A minibinder on the sheet of a VOC domain protein

The binder covers a stretch of beta strands and adjoining loops on a VOC domain-containing protein from Gammaproteobacteria. On this surface, leucines, a phenylalanine and a proline form a nonpolar patch, with several lysines and an aspartate nearby. The binder is a helical protein of 85 residues. All complexes described here are computed models, and all binding outcomes are predictions drawn from them, not measurements.

Target sequence: MFSLDSIVLYVEDVQRSMAFYAKAFNCEPKLLSPTFAALDFASNVKITLKQTDALTPASTVKGGGTELSIPVTDKEMLDSLFDKWSQQGVEFAQEREESVYGINFVAIDPDGHRIRIFS

Starting binder: ESEAEKLVKELLEIMGNATSREAYDILVEIYDAREEGDKEGFKKAIKKLVKHYENSKEKEVMQKVGKNLEENPDEFIEVYNKGMQ

Structure prediction before any mutation:
Amino acid sequence: MFSLDSIVLYVEDVQRSMAFYAKAFNCEPKLLSPTFAALDFASNVKITLKQTDALTPASTVKGGGTELSIPVTDKEMLDSLFDKWSQQGVEFAQEREESVYGINFVAIDPDGHRIRIFS
Amino acid sequence: ESEAEKLVKELLEIMGNATSREAYDILVEIYDAREEGDKEGFKKAIKKLVKHYENSKEKEVMQKVGKNLEENPDEFIEVYNKGMQ
Repeated sequence: MFSLDSIVLYVEDVQRSMAFYAKAFNCEPKLLSPTFAALDFASNVKITLKQTDALTPASTVKGGGTELSIPVTDKEMLDSLFDKWSQQGVEFAQEREESVYGINFVAIDPDGHRIRIFS
Repeated sequence: ESEAEKLVKELLEIMGNATSREAYDILVEIYDAREEGDKEGFKKAIKKLVKHYENSKEKEVMQKVGKNLEENPDEFIEVYNKGMQ
């Protein structure tokens, strides 16, 4: 069994993404370098942002191909978060919907990385 | 371009490419020290980063960073803060 230490989200603009995640998760991102930032809203894994065109070795793959799946306690919390993110102007790939995963929705970050909230 | 400006530019590139848990934790320590205005904490954290790279291709650059910071701390920190903006 492996232990996942971190996930690096490739982003076009680290500052833009920091602002998005700070507002969406009410967290305080830490700018570690001009092209690298730490997000501190997940307790069990390090989630970081790296500017795509500053990768070493260089990458030809842009960001946006991920989905973070995050459970919340209940439907009330899910509804509250959906309303909050809607008011913030967050783009959704899927609005609230009942499925085999229960009630859930899918938000999209500035680079197209997906965030699924489910209950 | 001053020596501090050149070394800070190289430092920031190295920091942006950090890939280990140890390096990551040191970068967070550097960030926290800056936010608190903790000059001694900043110096200590940079020294840890210099040691972290002592067996890598970045060794020579990092040792120059450490020396410049030790000799000219206020100038180094001013240049560092500008480079992070």

At the outset, binder helix 2 lays Tyr24, Leu27, Val28 and Tyr31 across the strands, while its Arg21 and Asp32 form salt bridges with target Asp5 and Lys30, respectively. Helix 1 contributes Leu12 and Gly16, and helix 5 adds Met84. Each step mutates the current lead, the best design so far, beginning with this one.

In step 1, the Gly16Lys/Tyr24Asp/Tyr31Val variant is predicted to be a far worse binder than the current lead. It has no reliable placement, so its contacts are unknown. The lost tyrosines cover target Lys30, Leu31, Leu32, Ala38 and Lys46 between them, and smaller residues plausibly leave much of that surface bare.

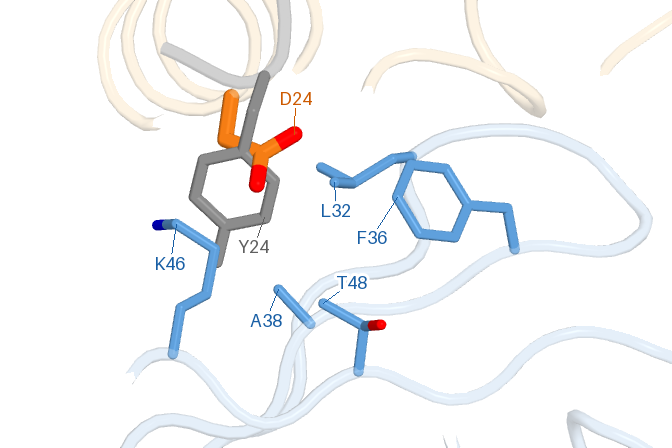
Tyr24Asp near target Leu32, Ala38 and Lys46, with the old side chain gray, the new one orange and target residues blue. Each close-up shows one of several predicted models, with close polar atoms joined by dashes; the discussion ignores those that don't recur across predictions.

Once Leu12Glu/Met84Phe is made in step 2, the binder is expected to grip far more loosely. Binder Glu12 still meets target Pro34, and Phe84 adds target Leu32 to the methionine's partners, Leu31, Ser33 and Pro34. The cost may lie in pressing a carboxylate against a nonpolar ring, or in exchanging a pliable side chain for a rigid one.

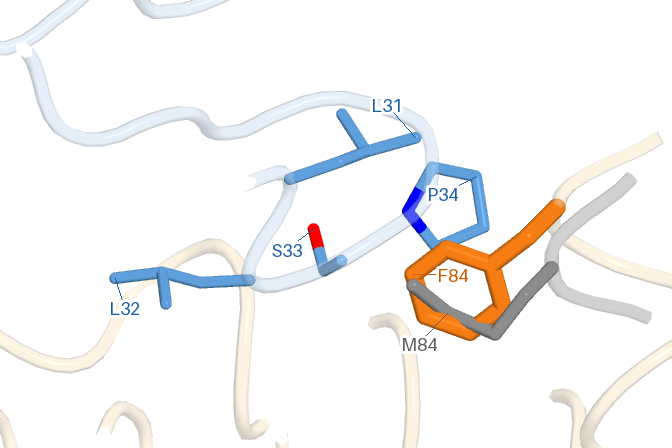
Met84Phe beside target Leu31, Leu32, Ser33 and Pro34.

In step 3, Gly16Ile/Leu27Val/Tyr31Trp is very harmful to predicted binding, and the complex cannot be modeled with confidence. Binder Leu27 normally rests on target Leu32 and Phe36, which a shorter valine may not reach. Added bulk at the other two positions could also obstruct the fit.

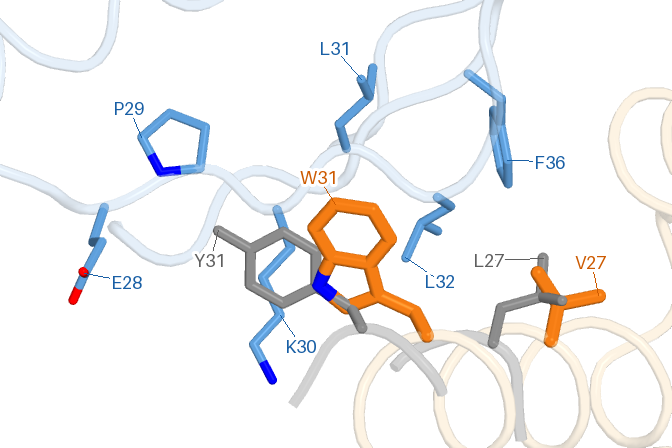
Tyr31Trp and Leu27Val with target Lys30, Leu31, Leu32 and Phe36.

As a result of Asn17Asp/Tyr31Leu/Tyr80Ser in step 4, much computed affinity is lost, and the binder's position becomes uncertain. Of the original residues, only Tyr31 is well engaged, against target Lys30 and Leu31. Binder Asn17 merely grazes the target and Tyr80 has no lasting contact, though it might support the binder's own fold.

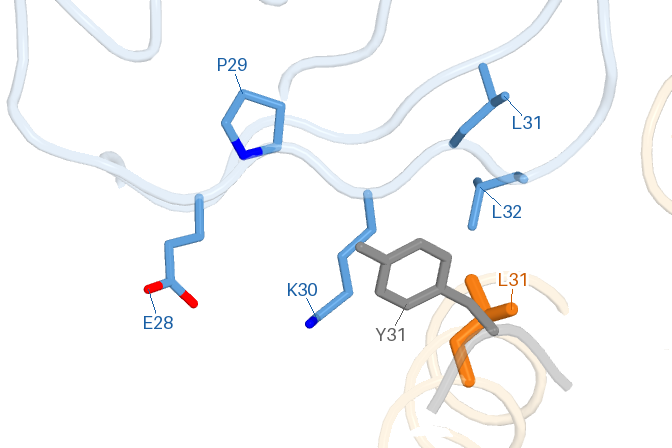
Tyr31Leu beside the target segment from Glu28 to Leu32.

In step 5, Asn17Asp/Asp32Thr/Tyr80Met makes the modeled binder bind far worse, again without a dependable placement. Threonine cannot maintain the salt bridge from binder Asp32 to target Lys30. That is one plausible cause, but the changes at binder positions 17 and 80 may contribute.

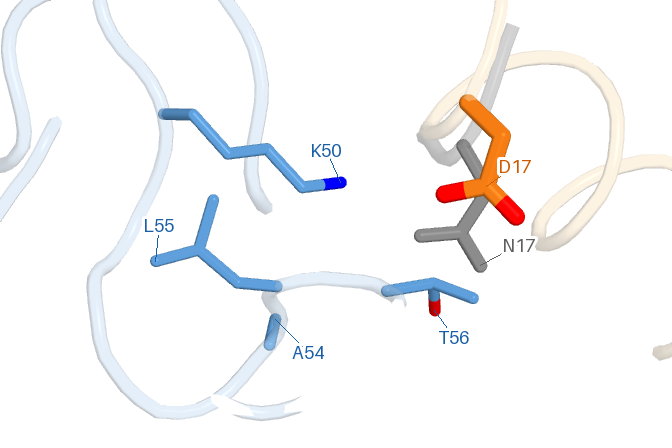
Asn17Asp near target Lys50, Ala54, Leu55 and Thr56.

The prediction for Leu12Asn/Ala18Lys/Arg21Asn, step 6, is impaired binding. Binder Asn21 reduces the salt bridge with target Asp5 to a hydrogen bond, and Lys18 only brushes that aspartate. Binder Asn12 stays on target Pro34, while Leu27 leaves target Phe36. New packing elsewhere, including binder Tyr24 on that phenylalanine, apparently does not compensate.

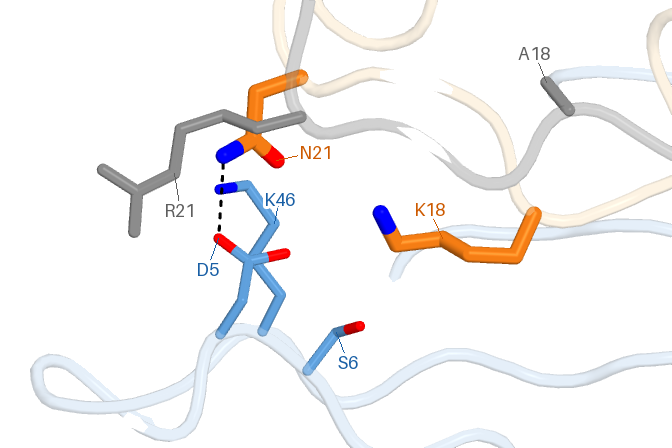
Arg21Asn and Ala18Lys with target Asp5, Ser6 and Lys46.

In step 7, the Met15Ile/Gly16Ala/Tyr31Lys variant is computed to be a far worse binder. Binder Ile15 gains packing on target Leu32, and Ala16 preserves the glycine's backbone hydrogen bond to target Lys50, but Lys31 loses hold of target Leu31. Binder Leu27, Asp32 and Met84 also part from target Phe36, Lys30 and Pro34, respectively, suggesting a shift across the interface.

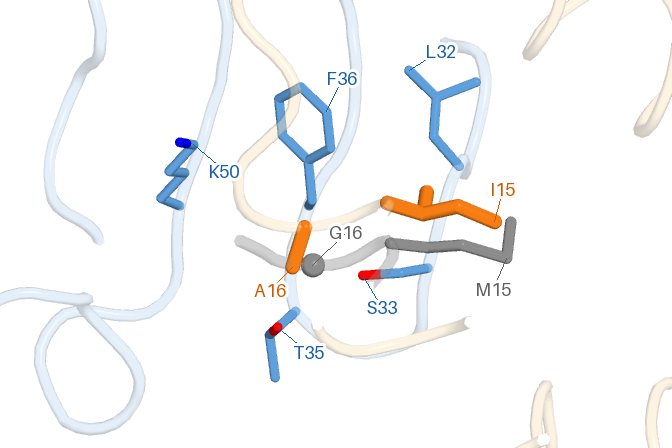
Gly16Ala and Met15Ile with target Leu32, Ser33, Phe36 and Lys50.

With Arg21Lys/Tyr31Arg in step 8, the binder is expected to hold the target more loosely. Binder Lys21 loses the salt bridge to target Asp5 yet stays close to target Lys46, while Arg31 gives up target Leu31 and lies against target Lys30. Both new residues thus face a like charge, which probably opposes association.

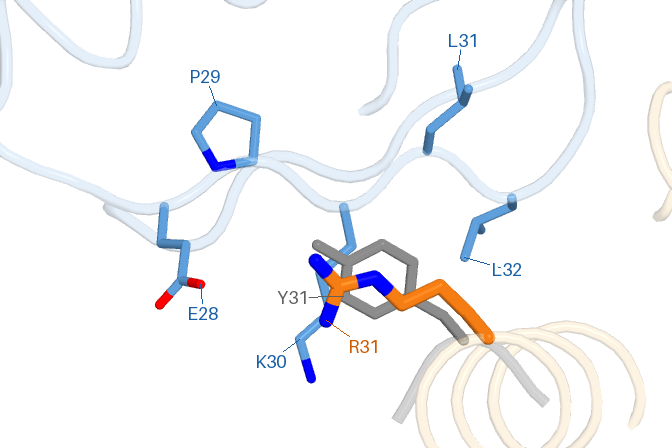
Tyr31Arg near target Lys30 and Leu31.

In step 9, Ala18Met/Arg21Lys/Tyr24Asp is harmful to modeled binding. Binder Asp24 gains a salt bridge to target Lys46 but surrenders packing on target Leu32 and Ala38. Binder Lys21 scarcely reaches target Asp5, and Met18, like the alanine, only skims target Phe36. Trading one ion pair for another seems not to pay when packing goes too.

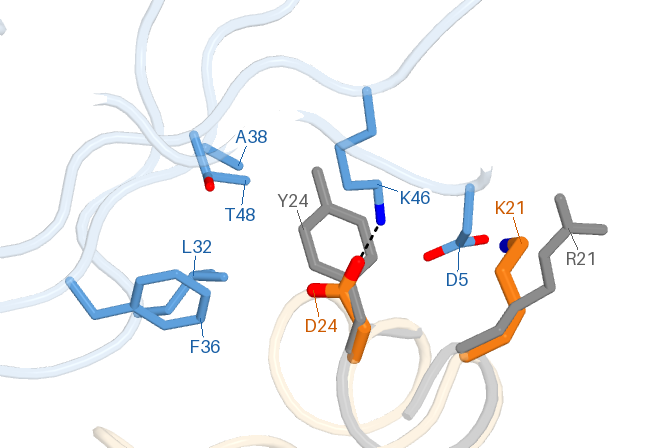
Tyr24Asp and Arg21Lys with target Asp5, Leu32, Ala38 and Lys46.

As a result of Tyr24Ile/Asp25Asn/Val79Ala in step 10, predicted affinity is gained, and the variant becomes the current lead. Binder Ile24 retains only target Lys46 of the tyrosine's partners, and Asn25 hydrogen bonds to that lysine where the aspartate had no stable contact. Binder position 79 stays out of the interface. Meanwhile, hydrogen bonds involving backbone atoms appear from binder Thr19 to target Ser6, and from binder Arg21 to target Leu4 and Asp5. A smaller, still nonpolar residue at position 24 may let this region settle closer, although no mutation is tested alone.

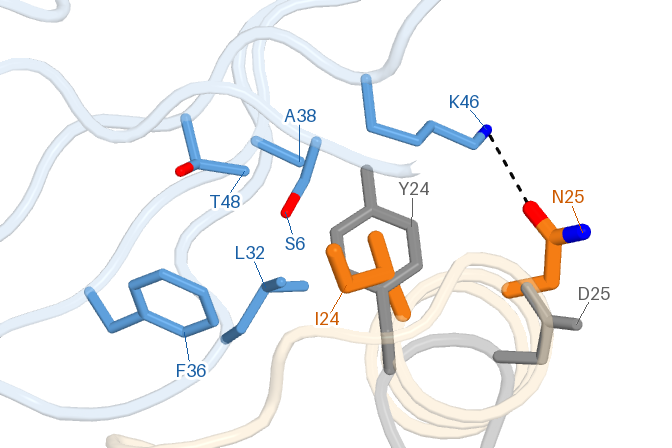
Tyr24Ile and Asp25Asn with target Ser6, Leu32, Ala38 and Lys46.

In step 11, Arg21Lys/Tyr31Ala/Glu60Leu leaves predicted binding about the same and is not carried forward. Binder Lys21 loses the salt bridge to target Asp5 but keeps the backbone hydrogen bond there, and bonds to the backbone of target Asn44 instead of Leu4. Binder Ala31 nearly loses contact, and position 60 has no steady contact either way. A new salt bridge from binder Glu35 to target Lys30 may offset the missing ring.

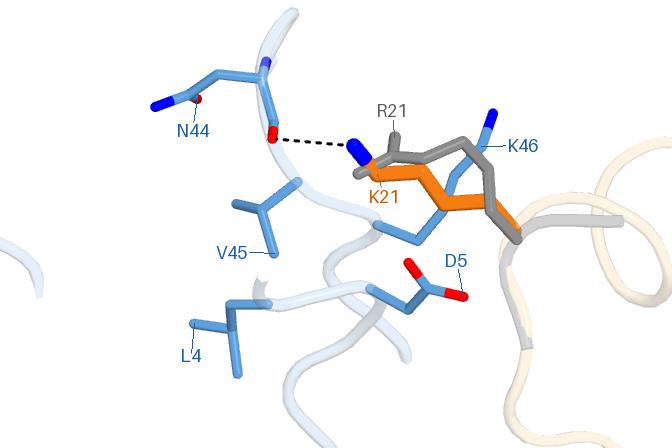
Arg21Lys among target Leu4, Asp5, Asn44 and Lys46.

The prediction for Leu27Val/Val28Ala/Tyr80Ala, step 12, is greatly impaired binding, with no well-defined complex. In the current lead, binder Leu27 covers target Leu32 and Phe36, Val28 meets target Lys30, and Tyr80 lightly touches target Leu32. Shortening all three probably hollows out the nonpolar contact.

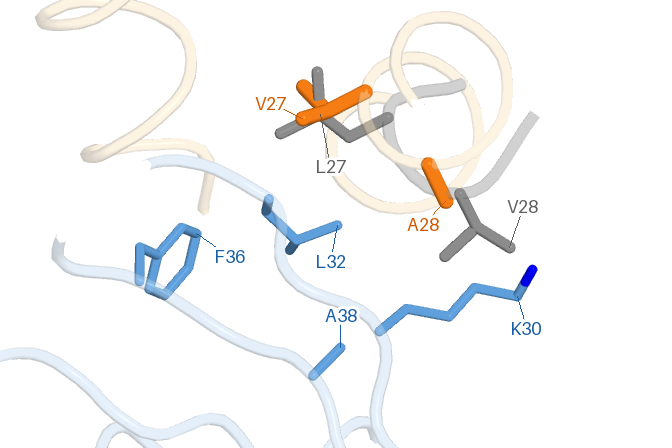
Val28Ala and Leu27Val with target Lys30, Leu32, Phe36 and Ala38.

In step 13, the Thr19Arg/Arg21Lys variant is predicted to be a better binder and becomes the current lead. In the binder loop before helix 2, Arg19 keeps the backbone hydrogen bond to target Ser6 and adds packing on target Val8, as its long side chain allows. Binder Lys21 again exchanges the salt bridge and the bond to target Leu4 for a bond to target Asn44, while staying against target Asp5 and Lys46. Since earlier variants with this lysine show no gain, the Val8 contact is an attractive but unproven explanation.

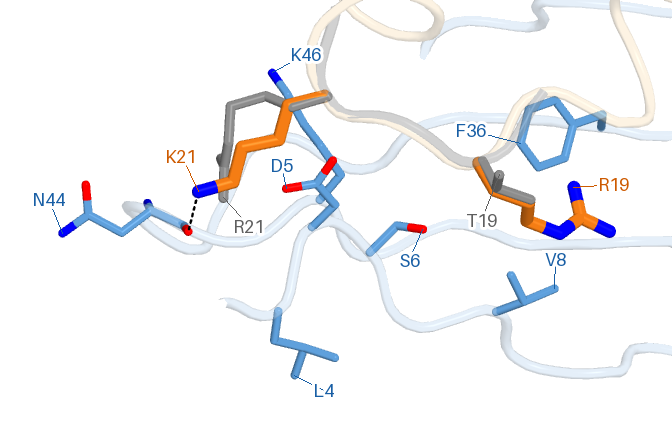
Arg21Lys and Thr19Arg with target Asp5, Ser6, Val8, Asn44 and Lys46.

Once Gly16Glu/Asn17Tyr/Lys21Arg is made in step 14, the modeled grip is far looser. Binder Glu16 hydrogen bonds to target Ser33 and Thr35 and pairs with target Lys50, Tyr17 rests on target Thr56, and Arg21 recovers its salt bridge. These gains do not explain the result. The losses may matter more: the backbone bond from binder position 16 to target Lys50, and the packing of binder Leu12 on target Pro34.

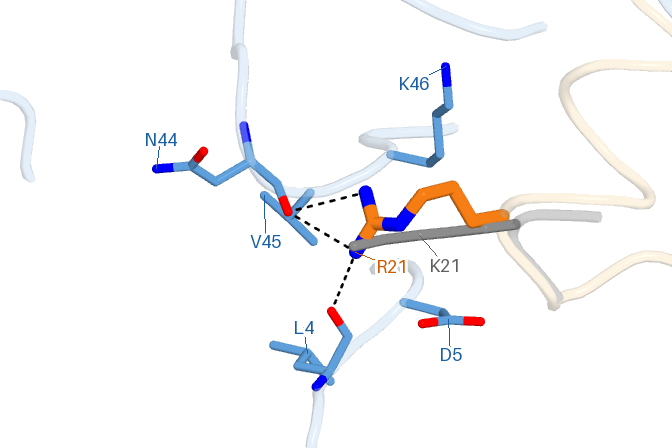
Lys21Arg among target Leu4, Asp5, Asn44 and Lys46.

In step 15, Asn25Asp/Tyr31His is of little consequence for computed binding, and the current lead stands. Binder His31 covers target Lys30 and Leu31 as the tyrosine does. Binder Asp25 turns the hydrogen bond with target Lys46 into a salt bridge, whose extra attraction may be spent on stripping water from the charges.

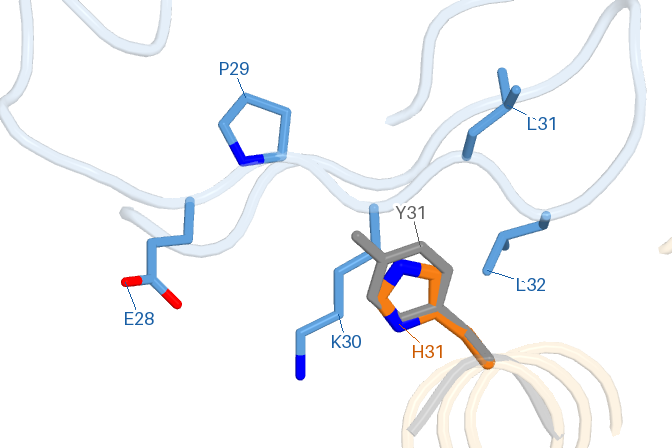
Tyr31His near target Lys30 and Leu31.

As a result of Asn17Leu/Arg19Leu/Met84Tyr in step 16, much predicted affinity is lost. Binder Leu19 keeps the backbone bond to target Ser6 but loses target Val8, and Leu17 remains peripheral. Binder Tyr84 hydrogen bonds to the backbone of target Leu31 while leaving target Leu32 and Ser33. Reduced packing at either site could be responsible.

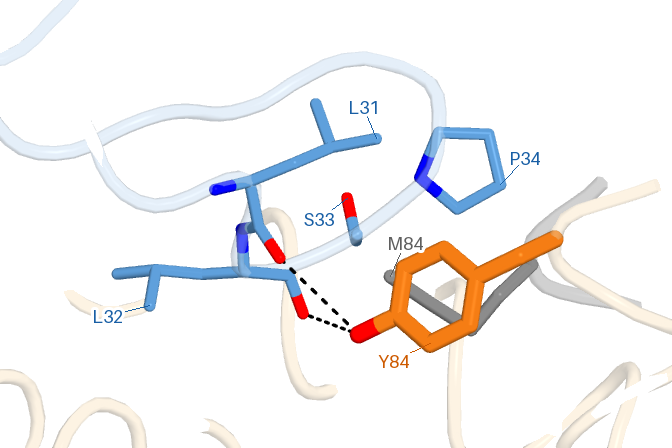
Met84Tyr beside target Leu31, Leu32, Ser33 and Pro34.

The best design overall is that of step 13. It carries Thr19Arg/Arg21Lys/Tyr24Ile/Asp25Asn/Val79Ala and is predicted to bind far better than the starting binder, with a confidently modeled interface.

Final binder: ESEAEKLVKELLEIMGNARSKEAINILVEIYDAREEGDKEGFKKAIKKLVKHYENSKEKEVMQKVGKNLEENPDEFIEAYNKGMQ

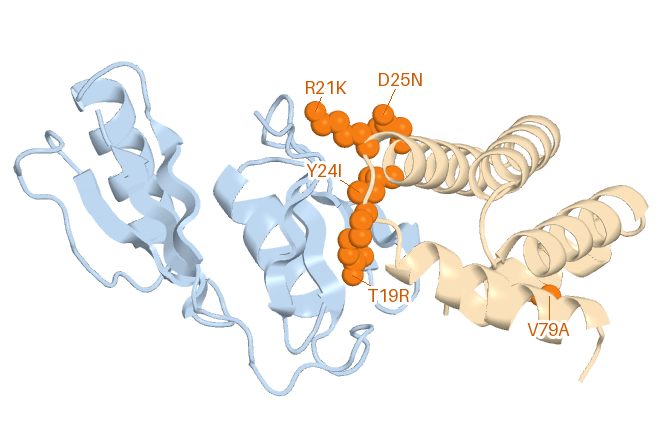
The whole final complex, with the target pale blue, the binder pale orange and side chains that differ from the start as orange spheres.

The predictions favor a binder that joins nonpolar packing to backbone hydrogen bonding, though grouped mutations make each preference an inference. On the nonpolar patch, they favor binder Leu27 against target Leu32 and Phe36, Leu12 against target Pro34, and a flexible Met84 along target Leu31 to Ser33. Near target Asp5, Ser6 and Val8, they favor the long side chains and backbone bonds of binder Arg19 and Lys21. Target Lys46 and Lys30 each suit a compact nonpolar residue paired with a polar or acidic one: binder Ile24 with Asn25 or Asp25, and Val28 with Asp32, respectively. Binder position 31 accepts tyrosine or histidine, and in one setting alanine.

The predictions disfavor replacing binder Gly16 or Asn17, shortening Leu27, making position 12 polar, putting an aromatic ring at 84, or placing aspartate at 24 or positive charge at 31. They give little reason to add a salt bridge at the expense of existing packing or a backbone hydrogen bond.